# Changing a nanobody's loops against a winged helix-turn-helix protein

The target, a winged helix-turn-helix domain-containing protein from Actinomycetes, possibly a single domain of it: MLPENDDDDVGPHPDIRPGAPTPLYEQVADLIEARVRAGELKVESRLPAERDLRDYYGVAYVTIRRAMEILRERGTVQTVHGRGTFVVRMPRSK

The starting nanobody (VHH): QVQLQESGGGLVQPGGSLRLSCAASGRTFRIDEVSWFRQAPGKEREFVATAIWGIAWTFYADSVQGRFTVSRDNAKNTVYLQMNSLKPEDTAVYYCAIAQRLSSGRYERYWGQGTQVTVSS

The two are predicted to dock like this:
């Protein structure tokens, strides 16, 4: 059976808007914060590894690293060496 | 087009078990992600569990960790929530939400109608 016209299996997550003026790393940070506001990612929980986030969002690894920097600057997450990145605060409402 | 229906709820005594099902119908699709939520009367909706199959990412609310398990049966387009060691505090209407990555690249998300779970003597 031929593939089901799934040329898009390797594309970015649909919520990623490559043509939008907002940088991709900021878009990823905003999406993660949306999960925290929705109660899916709890305060004190650990985020997936950066490689897993890269694969999930379908973006470059450096984009994920910059998204983590933004989340740390916003105070939403904290990276603990040897243990991972954790949600430490509920992000502000937009 | 796609219809979601939760089932498997009911009345159970404390310490008992239930398995909730969330079945998708309408058209063939692969379930890529599931989230379970619950809502008790007079309370805000509460996160229970999420599984993202493509990256083996599964996480649970602290209140259910170790007692609840999410799983999937691809052949039946069904996901499950196994609930063990049930407590009266687990009483709620349980909802599933599933997501599929479409060939267009879009994620479509669907919500179920809910199934009642009551844990009482």
């Amino acid at each position: 059976m031929l593939p089901e016209n799934d040329d898009d299996d390797v594309g970015p997550h649909p919520d990623i808007r490559p043509g939008a003026p907002t940088p991709l790393y900021e878009q990823v940070a905003d999406l993660i914060e949306a999960r925290v506001r929705a109660g899916e990612l709890k305060v004190e929980s650990r985020l997936p590894a950066e490689r897993d986030l890269r694969d999930y969002y379908g973006v470059a690894y450096v984009t994920i690293r910059r998204a983590m920097e933004i989340l740390r600057e916003r105070g939403t997450v904290q990276t603990v060496h040897g243990r991972g990145t954790f949600v430490v605060r509920m992000p502000r409402s937009k | 087009q796609v219809q979601l229906q939760e089932s498997g709820g009911g009345l159970v005594q404390p310490g008992g078990s239930l398995r909730l099902s969330c079945a998708a119908s309408g058209r063939t699709f692969r379930i890529d992600e599931v989230s379970w939520f619950r809502q008790a009367p007079g309370k805000e909706r509460e996160f229970v569990a999420t599984a993202i199959w493509g990256i083996a990412w599964t996480f649970y609310a602290d209140s259910v960790q170790g007692r609840f398990t999410v799983s999937r049966d691809n052949a039946k387009n069904t996901v499950y929530l196994q609930m063990n060691s049930l407590k009266p505090e687990d009483t709620a209407v349980y909802y599933c939400a599933i997501a599929q990555r479409l060939s267009s690249g879009r994620y479509e998300r669907y919500w179920g109608q809910g199934t009642q779970v009551t844990v009482s003597s």

The site combined helical stretches of the target, around I32 to A38 and R51 to Y57, with nearby loops, including D7 to P14 and G39 to P48. Residues are numbered sequentially along each chain, without an antibody numbering scheme. All structures and binding outcomes here were computed, not measured.

Each candidate was made from the best design so far, the baseline, and compared with it. The starting nanobody could not be placed reliably on the target, so its residues had no assignable contacts.

## R101F+S104T+Y107F

These changes, all in the binder's CDR3, removed a positive charge, added a methyl group and deleted a tyrosine hydroxyl. In this variant, predicted recognition of the target was poorer. Its placement remained uncertain, leaving no contacts to explain why.

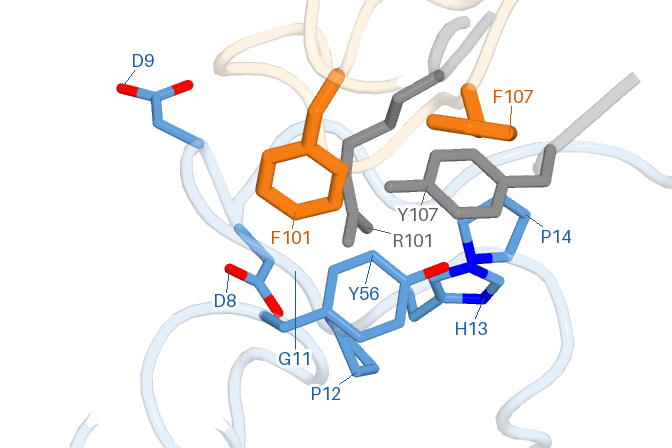
R101F and Y107F with target G11 to P14 and Y56; in close-ups, old side chains are gray, new ones orange and target residues blue. Dashes in these pictures mark polar contacts in a single prediction; the text goes by what most predictions agree on, which may be fewer bonds.

## T50I+S103K+Y107L

The binder was changed by T50I in CDR2, exchanging a hydroxyl for hydrocarbon, and S103K+Y107L in CDR3, adding a charge and removing a ring. What followed for predicted binding was impairment. Again there was no dependable complex to interpret.

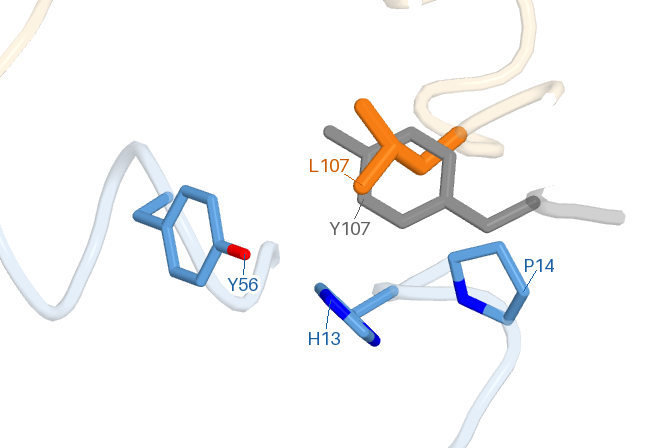
Y107L with target H13, P14 and Y56.

## I55F+R101S+S104G

This candidate gained a ring in CDR2, while two CDR3 side chains were cut back. Put simply, the changes were predicted to make the binder stick less tightly. Its orientation stayed unresolved, and the cause was unclear.

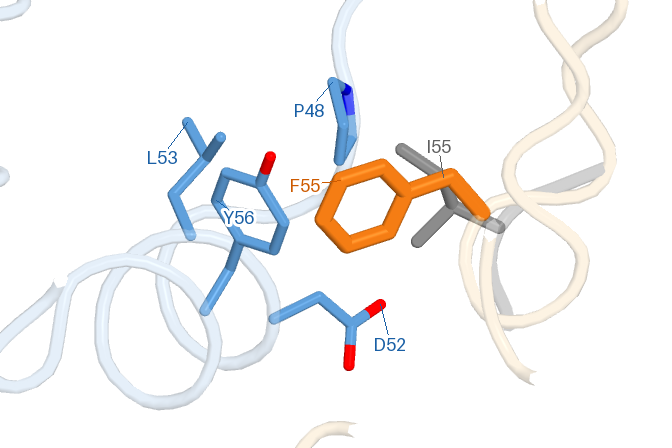
I55F with target P48, D52, L53 and Y56, the old binder laid onto the new pose.

## T50S+L102F+S104G

Here CDR2 lost a methyl group, and CDR3 acquired a ring and a flexible glycine. Modelled recognition of the target was poorer, still without a credible binding position.

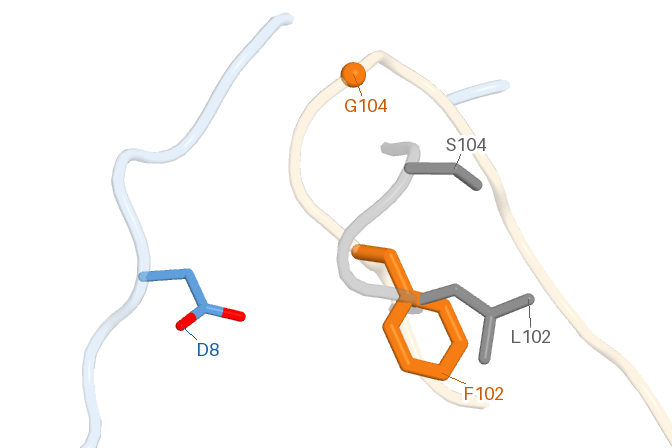
S104G and L102F with target D8.

## E33L+I55L+S104G

The binder was changed by replacing a CDR1 acid with leucine, reshaping a CDR2 side chain and putting glycine in CDR3. Predicted binding was impaired. No trustworthy interface emerged, so none of the changes could be singled out.

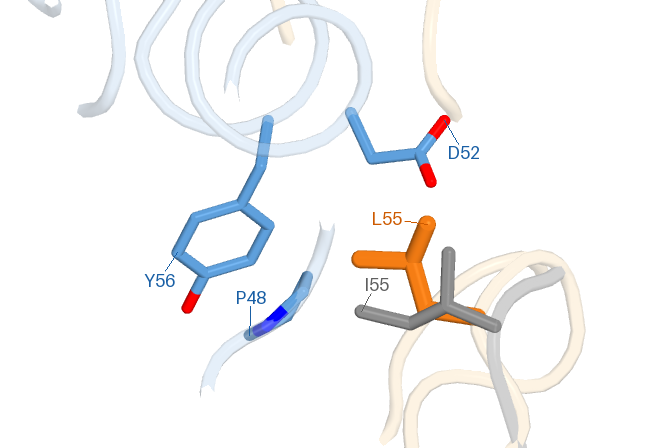
I55L with target P48, D52 and Y56, the old binder laid onto the new pose.

## I55F+W57F

Both CDR2 positions became phenylalanine, enlarging one and shrinking the other. This binder was expected to stick less tightly. It too lacked a reliable placement, and the starting sequence remained the baseline.

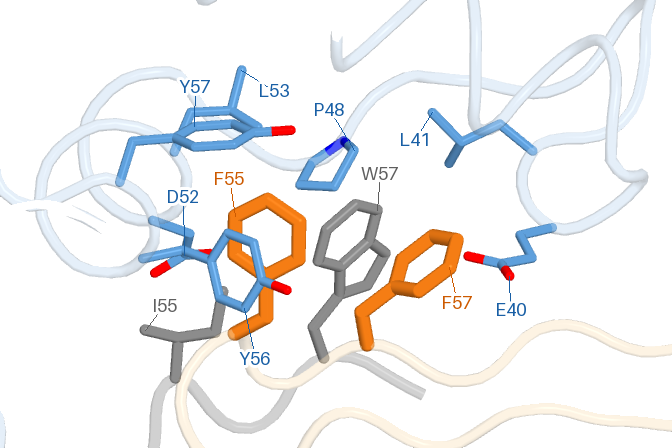
I55F and W57F with target L41, P48, L53, Y56 and Y57.

## T28L+I31T+V34M

These CDR1 changes made position 28 more hydrophobic, 31 smaller and more polar, and 34 longer. None had an assignable contact beforehand. In this variant, predicted recognition was far better, and it became the baseline.

The nanobody now had a defined position, with its T31 lightly brushing target V10, D55 and Y56. Neither L28 nor M34 touched the target consistently. Threonine may suit that partly acidic surface better than isoleucine, or the changes may have reshaped CDR1, but their contributions could not be separated.

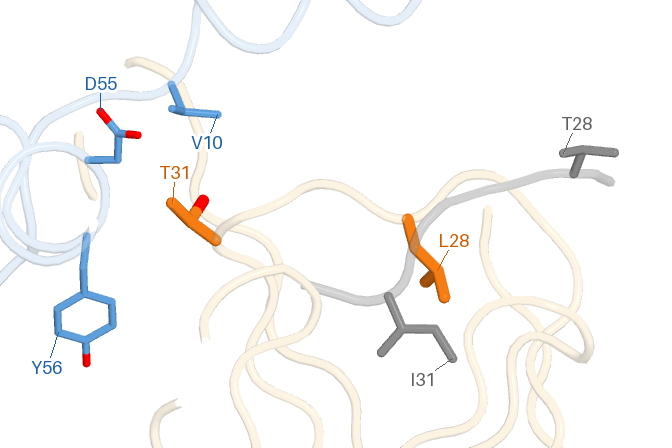
I31T and T28L with target V10, D55 and Y56, the old binder laid onto the new pose.

## T58S+S103P

The binder was changed at T58 in CDR2, which had grazed target E40 and L41, and at S103 in CDR3, which had grazed target D9. What followed for predicted binding was severe impairment, and the placement became unreliable. Such faint contacts hardly explain that. Proline may have constrained CDR3 awkwardly, or serine may have supported the CDR2 strand less well than a branched threonine.

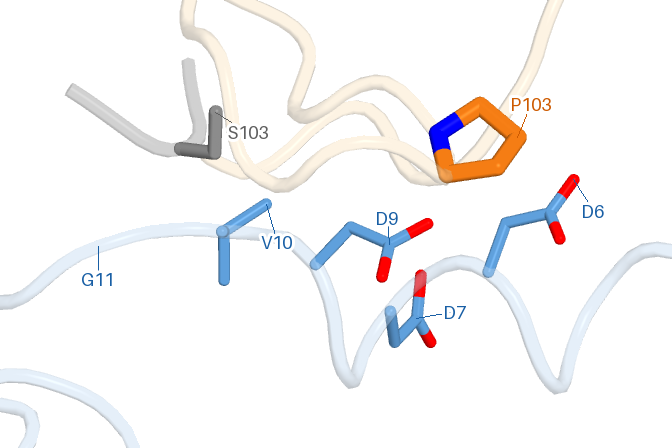
S103P with target D6, D7 and D9 to G11, the variant laid onto the earlier design's pose.

## F29S+S103N

The binder's F29 in CDR1 had only brushed target D6, as S103 had target D9. Put simply, F29S+S103N was predicted to make it stick more tightly, and both changes joined the baseline.

S29 had no persistent contact, and N103 just reached target D7. The gains lay elsewhere: binder T31 settled against target D55, binder E33 hydrogen-bonded to target H13, and binder R101 to the backbone of target D55. Binder R27 lost its contact with target P3. The benefit was probably indirect, through a reseating of the loops, and could not be assigned to either change alone.

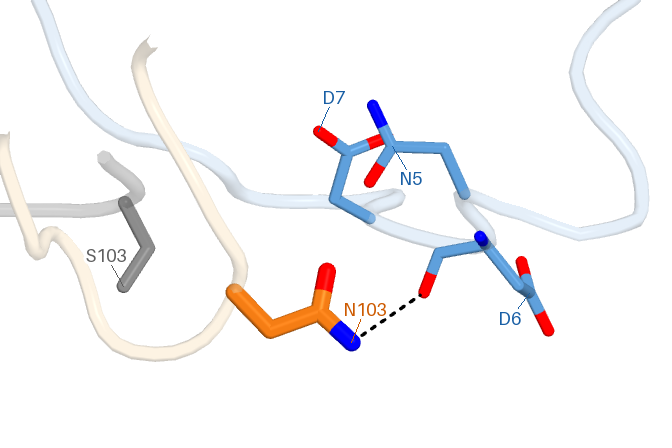
S103N with target N5, D6 and D7, the old binder laid onto the new pose.

## W57M+Y107M

The binder's W57 in CDR2 had nestled among target L41, L47, P48, L53, Y56 and Y57, while its Y107 lay against target P14. With methionine at both positions, predicted recognition was far poorer, and no convincing complex remained. A flexible thioether probably could not replace the broad indole in that hydrophobic pocket, though losing the ring against proline may also have mattered.

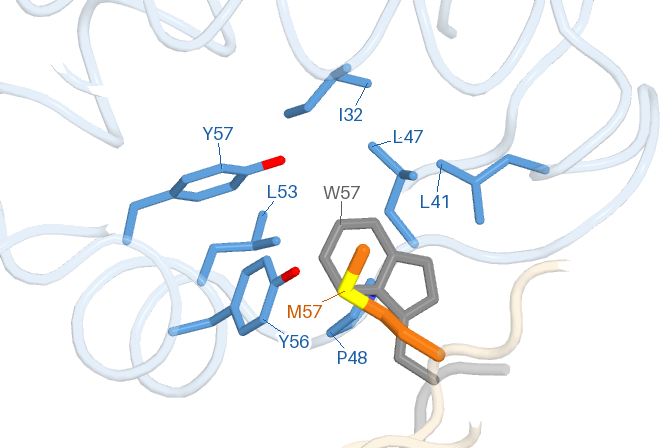
W57M with target L41, L47, P48, L53, Y56 and Y57.

## R27S+W57L

The binder was changed at R27 in CDR1, which now had no lasting contact, and at the pocket-filling W57. Predicted binding was heavily impaired, and the nanobody lost its defined position. Leucine is hydrophobic but much smaller than tryptophan, so an underfilled pocket seemed the likelier cause.

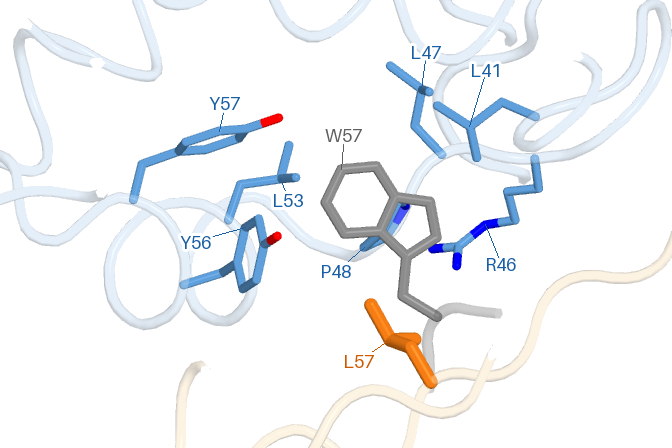
W57L with target L41, L47, P48, L53, Y56 and Y57.

## W57F+N103R

This candidate put a single ring in place of the binder's pocket tryptophan, and arginine in place of N103, which had skimmed target D7. It was predicted to stick less tightly, although it kept a defined position.

Binder F57 still met target L41, P48, L53 and Y56, but no longer L47 or Y57. Binder R103 formed a salt bridge with target D9. Meanwhile binder T31 lost target D55, and binder E33 lost its hydrogen bond to target H13 and its packing against Y56. Phenylalanine apparently filled the pocket only partly, and the new salt bridge did not offset the losses.

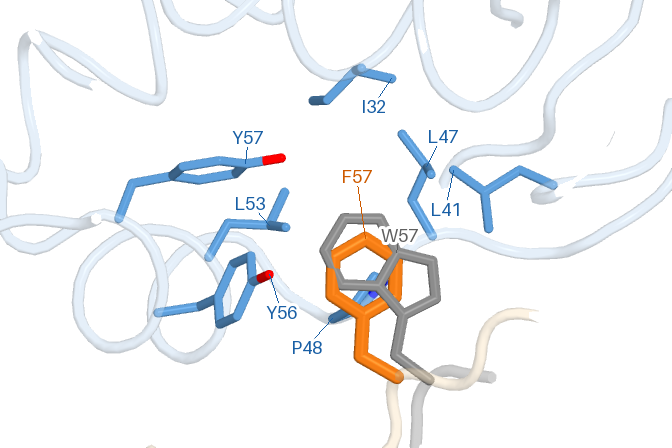
W57F with target L41, L47, P48, L53, Y56 and Y57.

## R30K+T31E+L102I

In CDR1, the binder's R30 had formed salt bridges with target D52 and D55, and its T31 had rested on that same D55. In CDR3, L102 had grazed target V10. In this variant, predicted recognition was far poorer, with no dependable placement. Glutamate beside an aspartate would be repulsive, and lysine bridges two carboxylates less readily than arginine does. Either could account for the result, and L102I could not be excluded.

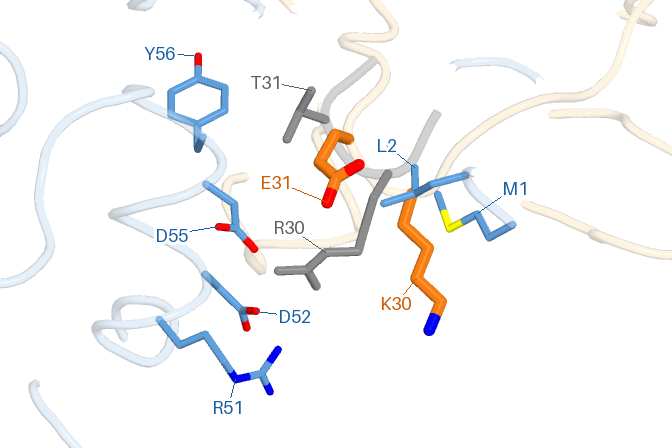
R30K and T31E with target R51, D52, D55 and Y56, the variant laid onto the earlier design's pose.

## R27Y+W57L

The binder was changed by putting tyrosine at position 27, which lacked a regular partner, and leucine again at the pocket position. What followed was a large drop in predicted binding and an uncertain placement. Seeing this with both serine and tyrosine at 27 pointed toward the shared W57L, though that change was not tested alone.

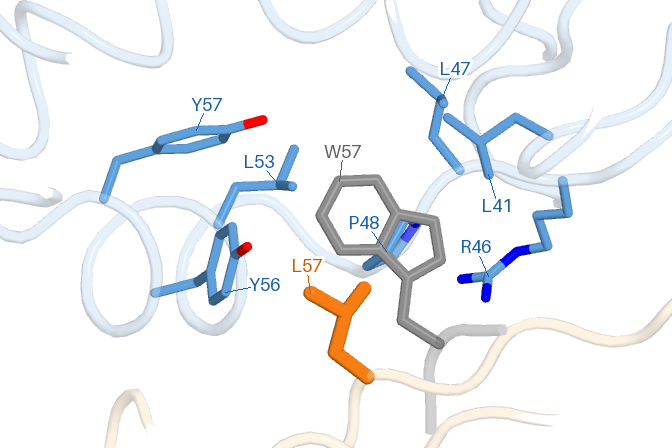
W57L with target L41, R46, L47, P48, L53, Y56 and Y57.

## S29G+R101H

The binder's S29 had no stable contact. Its R101 had lain along target V10, P12, H13 and P14, hydrogen-bonding to the backbones of G11, D55 and Y56. Put simply, S29G+R101H was expected to make the binder stick less tightly.

G29 likewise made no regular contact. H101 kept the bond to target G11 and the packing on H13, but lost the rest. Binder T31 gained contact with target Y56, while binder I55 lost it. Histidine probably lacked the reach to link the target's N-terminal loop to its helix.

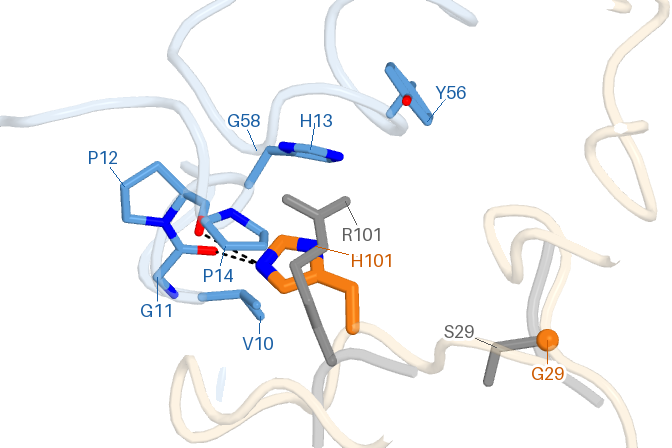
R101H and S29G with target V10 to P14, Y56 and G58.

## R101L+Y107E

These CDR3 changes replaced that same bridging arginine and the tyrosine resting on target P14. Predicted recognition was poorer, and the nanobody shifted on the target.

Binder L101 touched only target P14, and E107 found no consistent partner. Binder R30 gave up its salt bridges to target D52 and D55 for hydrogen bonds around D9 and G11, and binder T31 left target D55. Leucine's side chain cannot donate hydrogen bonds, and glutamate offers proline no ring, so both changes may have loosened CDR3's hold.

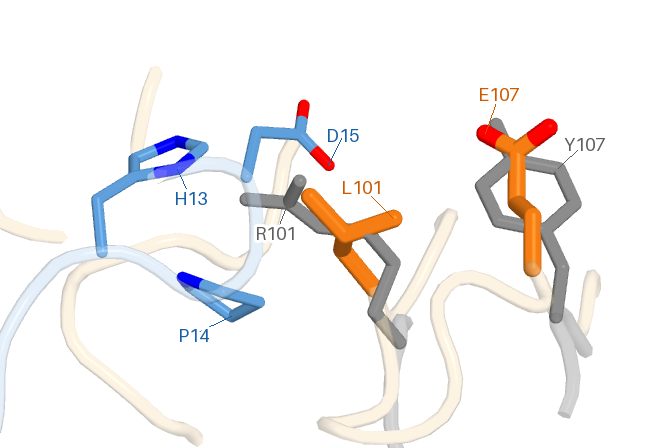
R101L and Y107E with target H13, P14 and D15, the old binder laid onto the new pose.

## R27H+I52W

The binder was changed at R27, which had no sustained contact, and at I52 in CDR2, which had leaned against target Y56. Predicted binding was greatly impaired, and the complex became ill-defined. Tryptophan may have been too bulky beside that tyrosine, although R27H could have contributed.

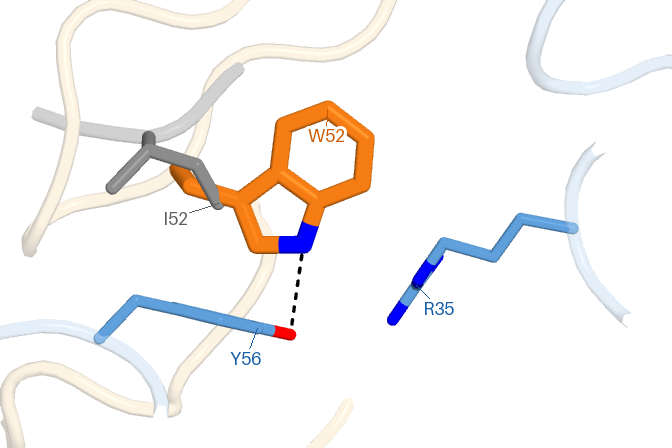
I52W with target R35 and Y56.

## R27Y+W57Y

Tyrosine replaced both the binder's largely unengaged R27 and its W57 in the hydrophobic pocket. This binder was predicted to stick far less tightly and could not be positioned reliably. Since phenylalanine at 57 had preserved a defined complex, tyrosine's hydroxyl may have been unwelcome among the pocket's nonpolar side chains. However, the partner changes differed, and every candidate that replaced R27 fared far worse, so an indirect role for that arginine remained possible.

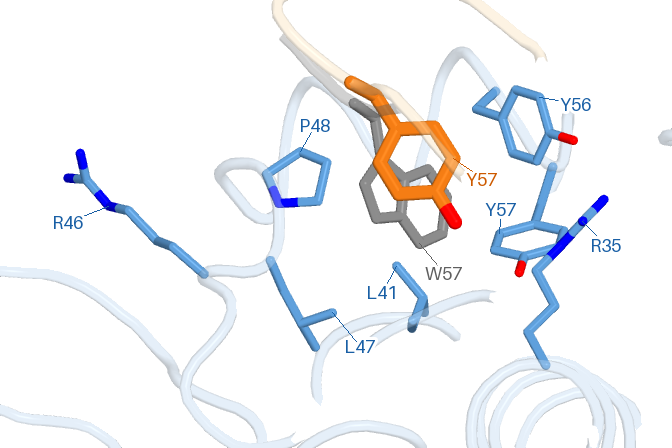
W57Y with target L41, L47, P48, Y56 and Y57, the variant laid onto the earlier design's pose.

## The final design

The best design carried T28L+F29S+I31T+V34M+S103N. Its predicted binding was far better than the start's, and its interface was modelled with confidence.

Its sequence: QVQLQESGGGLVQPGGSLRLSCAASGRLSRTDEMSWFRQAPGKEREFVATAIWGIAWTFYADSVQGRFTVSRDNAKNTVYLQMNSLKPEDTAVYYCAIAQRLNSGRYERYWGQGTQVTVSS

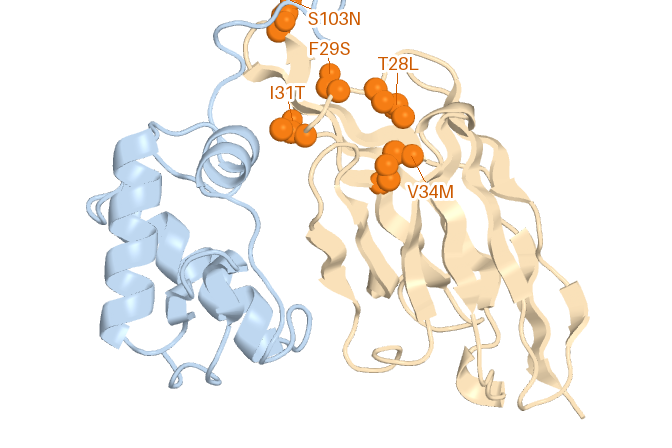
The whole final complex, with the target pale blue, the binder pale orange and the side chains that differ from the start as orange spheres.

## What this target wants from a binder

The predictions favored tryptophan at binder position 57, filling the pocket formed by target L41, L47, P48, L53, Y56 and Y57. Beside it, isoleucines at binder 52 and 55 covered target Y56, with I55 also reaching P48 and D52.

They also favored two binder arginines: R30 to pair with target D52 and D55, and R101 to lie along target V10 to P14 while bonding to the backbones of G11, D55 and Y56. Small, neutral T31 suited target D55, binder E33 hydrogen-bonded to target H13 and Y56, and the ring of binder Y107 covered target P14.

At the edge, binder F59 met target R35 and L41, while framework residues F47 and Y60 engaged target E40, and Q65 engaged target G39 and K42. These positions were never varied, so their importance is unknown.

The predictions argued against smaller side chains at binder 57 or 101, an acid at 31, lysine at 30, extra bulk at 52 and proline at 103, though each came with other changes. Most of the retained changes made little direct contact, suggesting that this target also favors loops shaped to present the main contact residues well.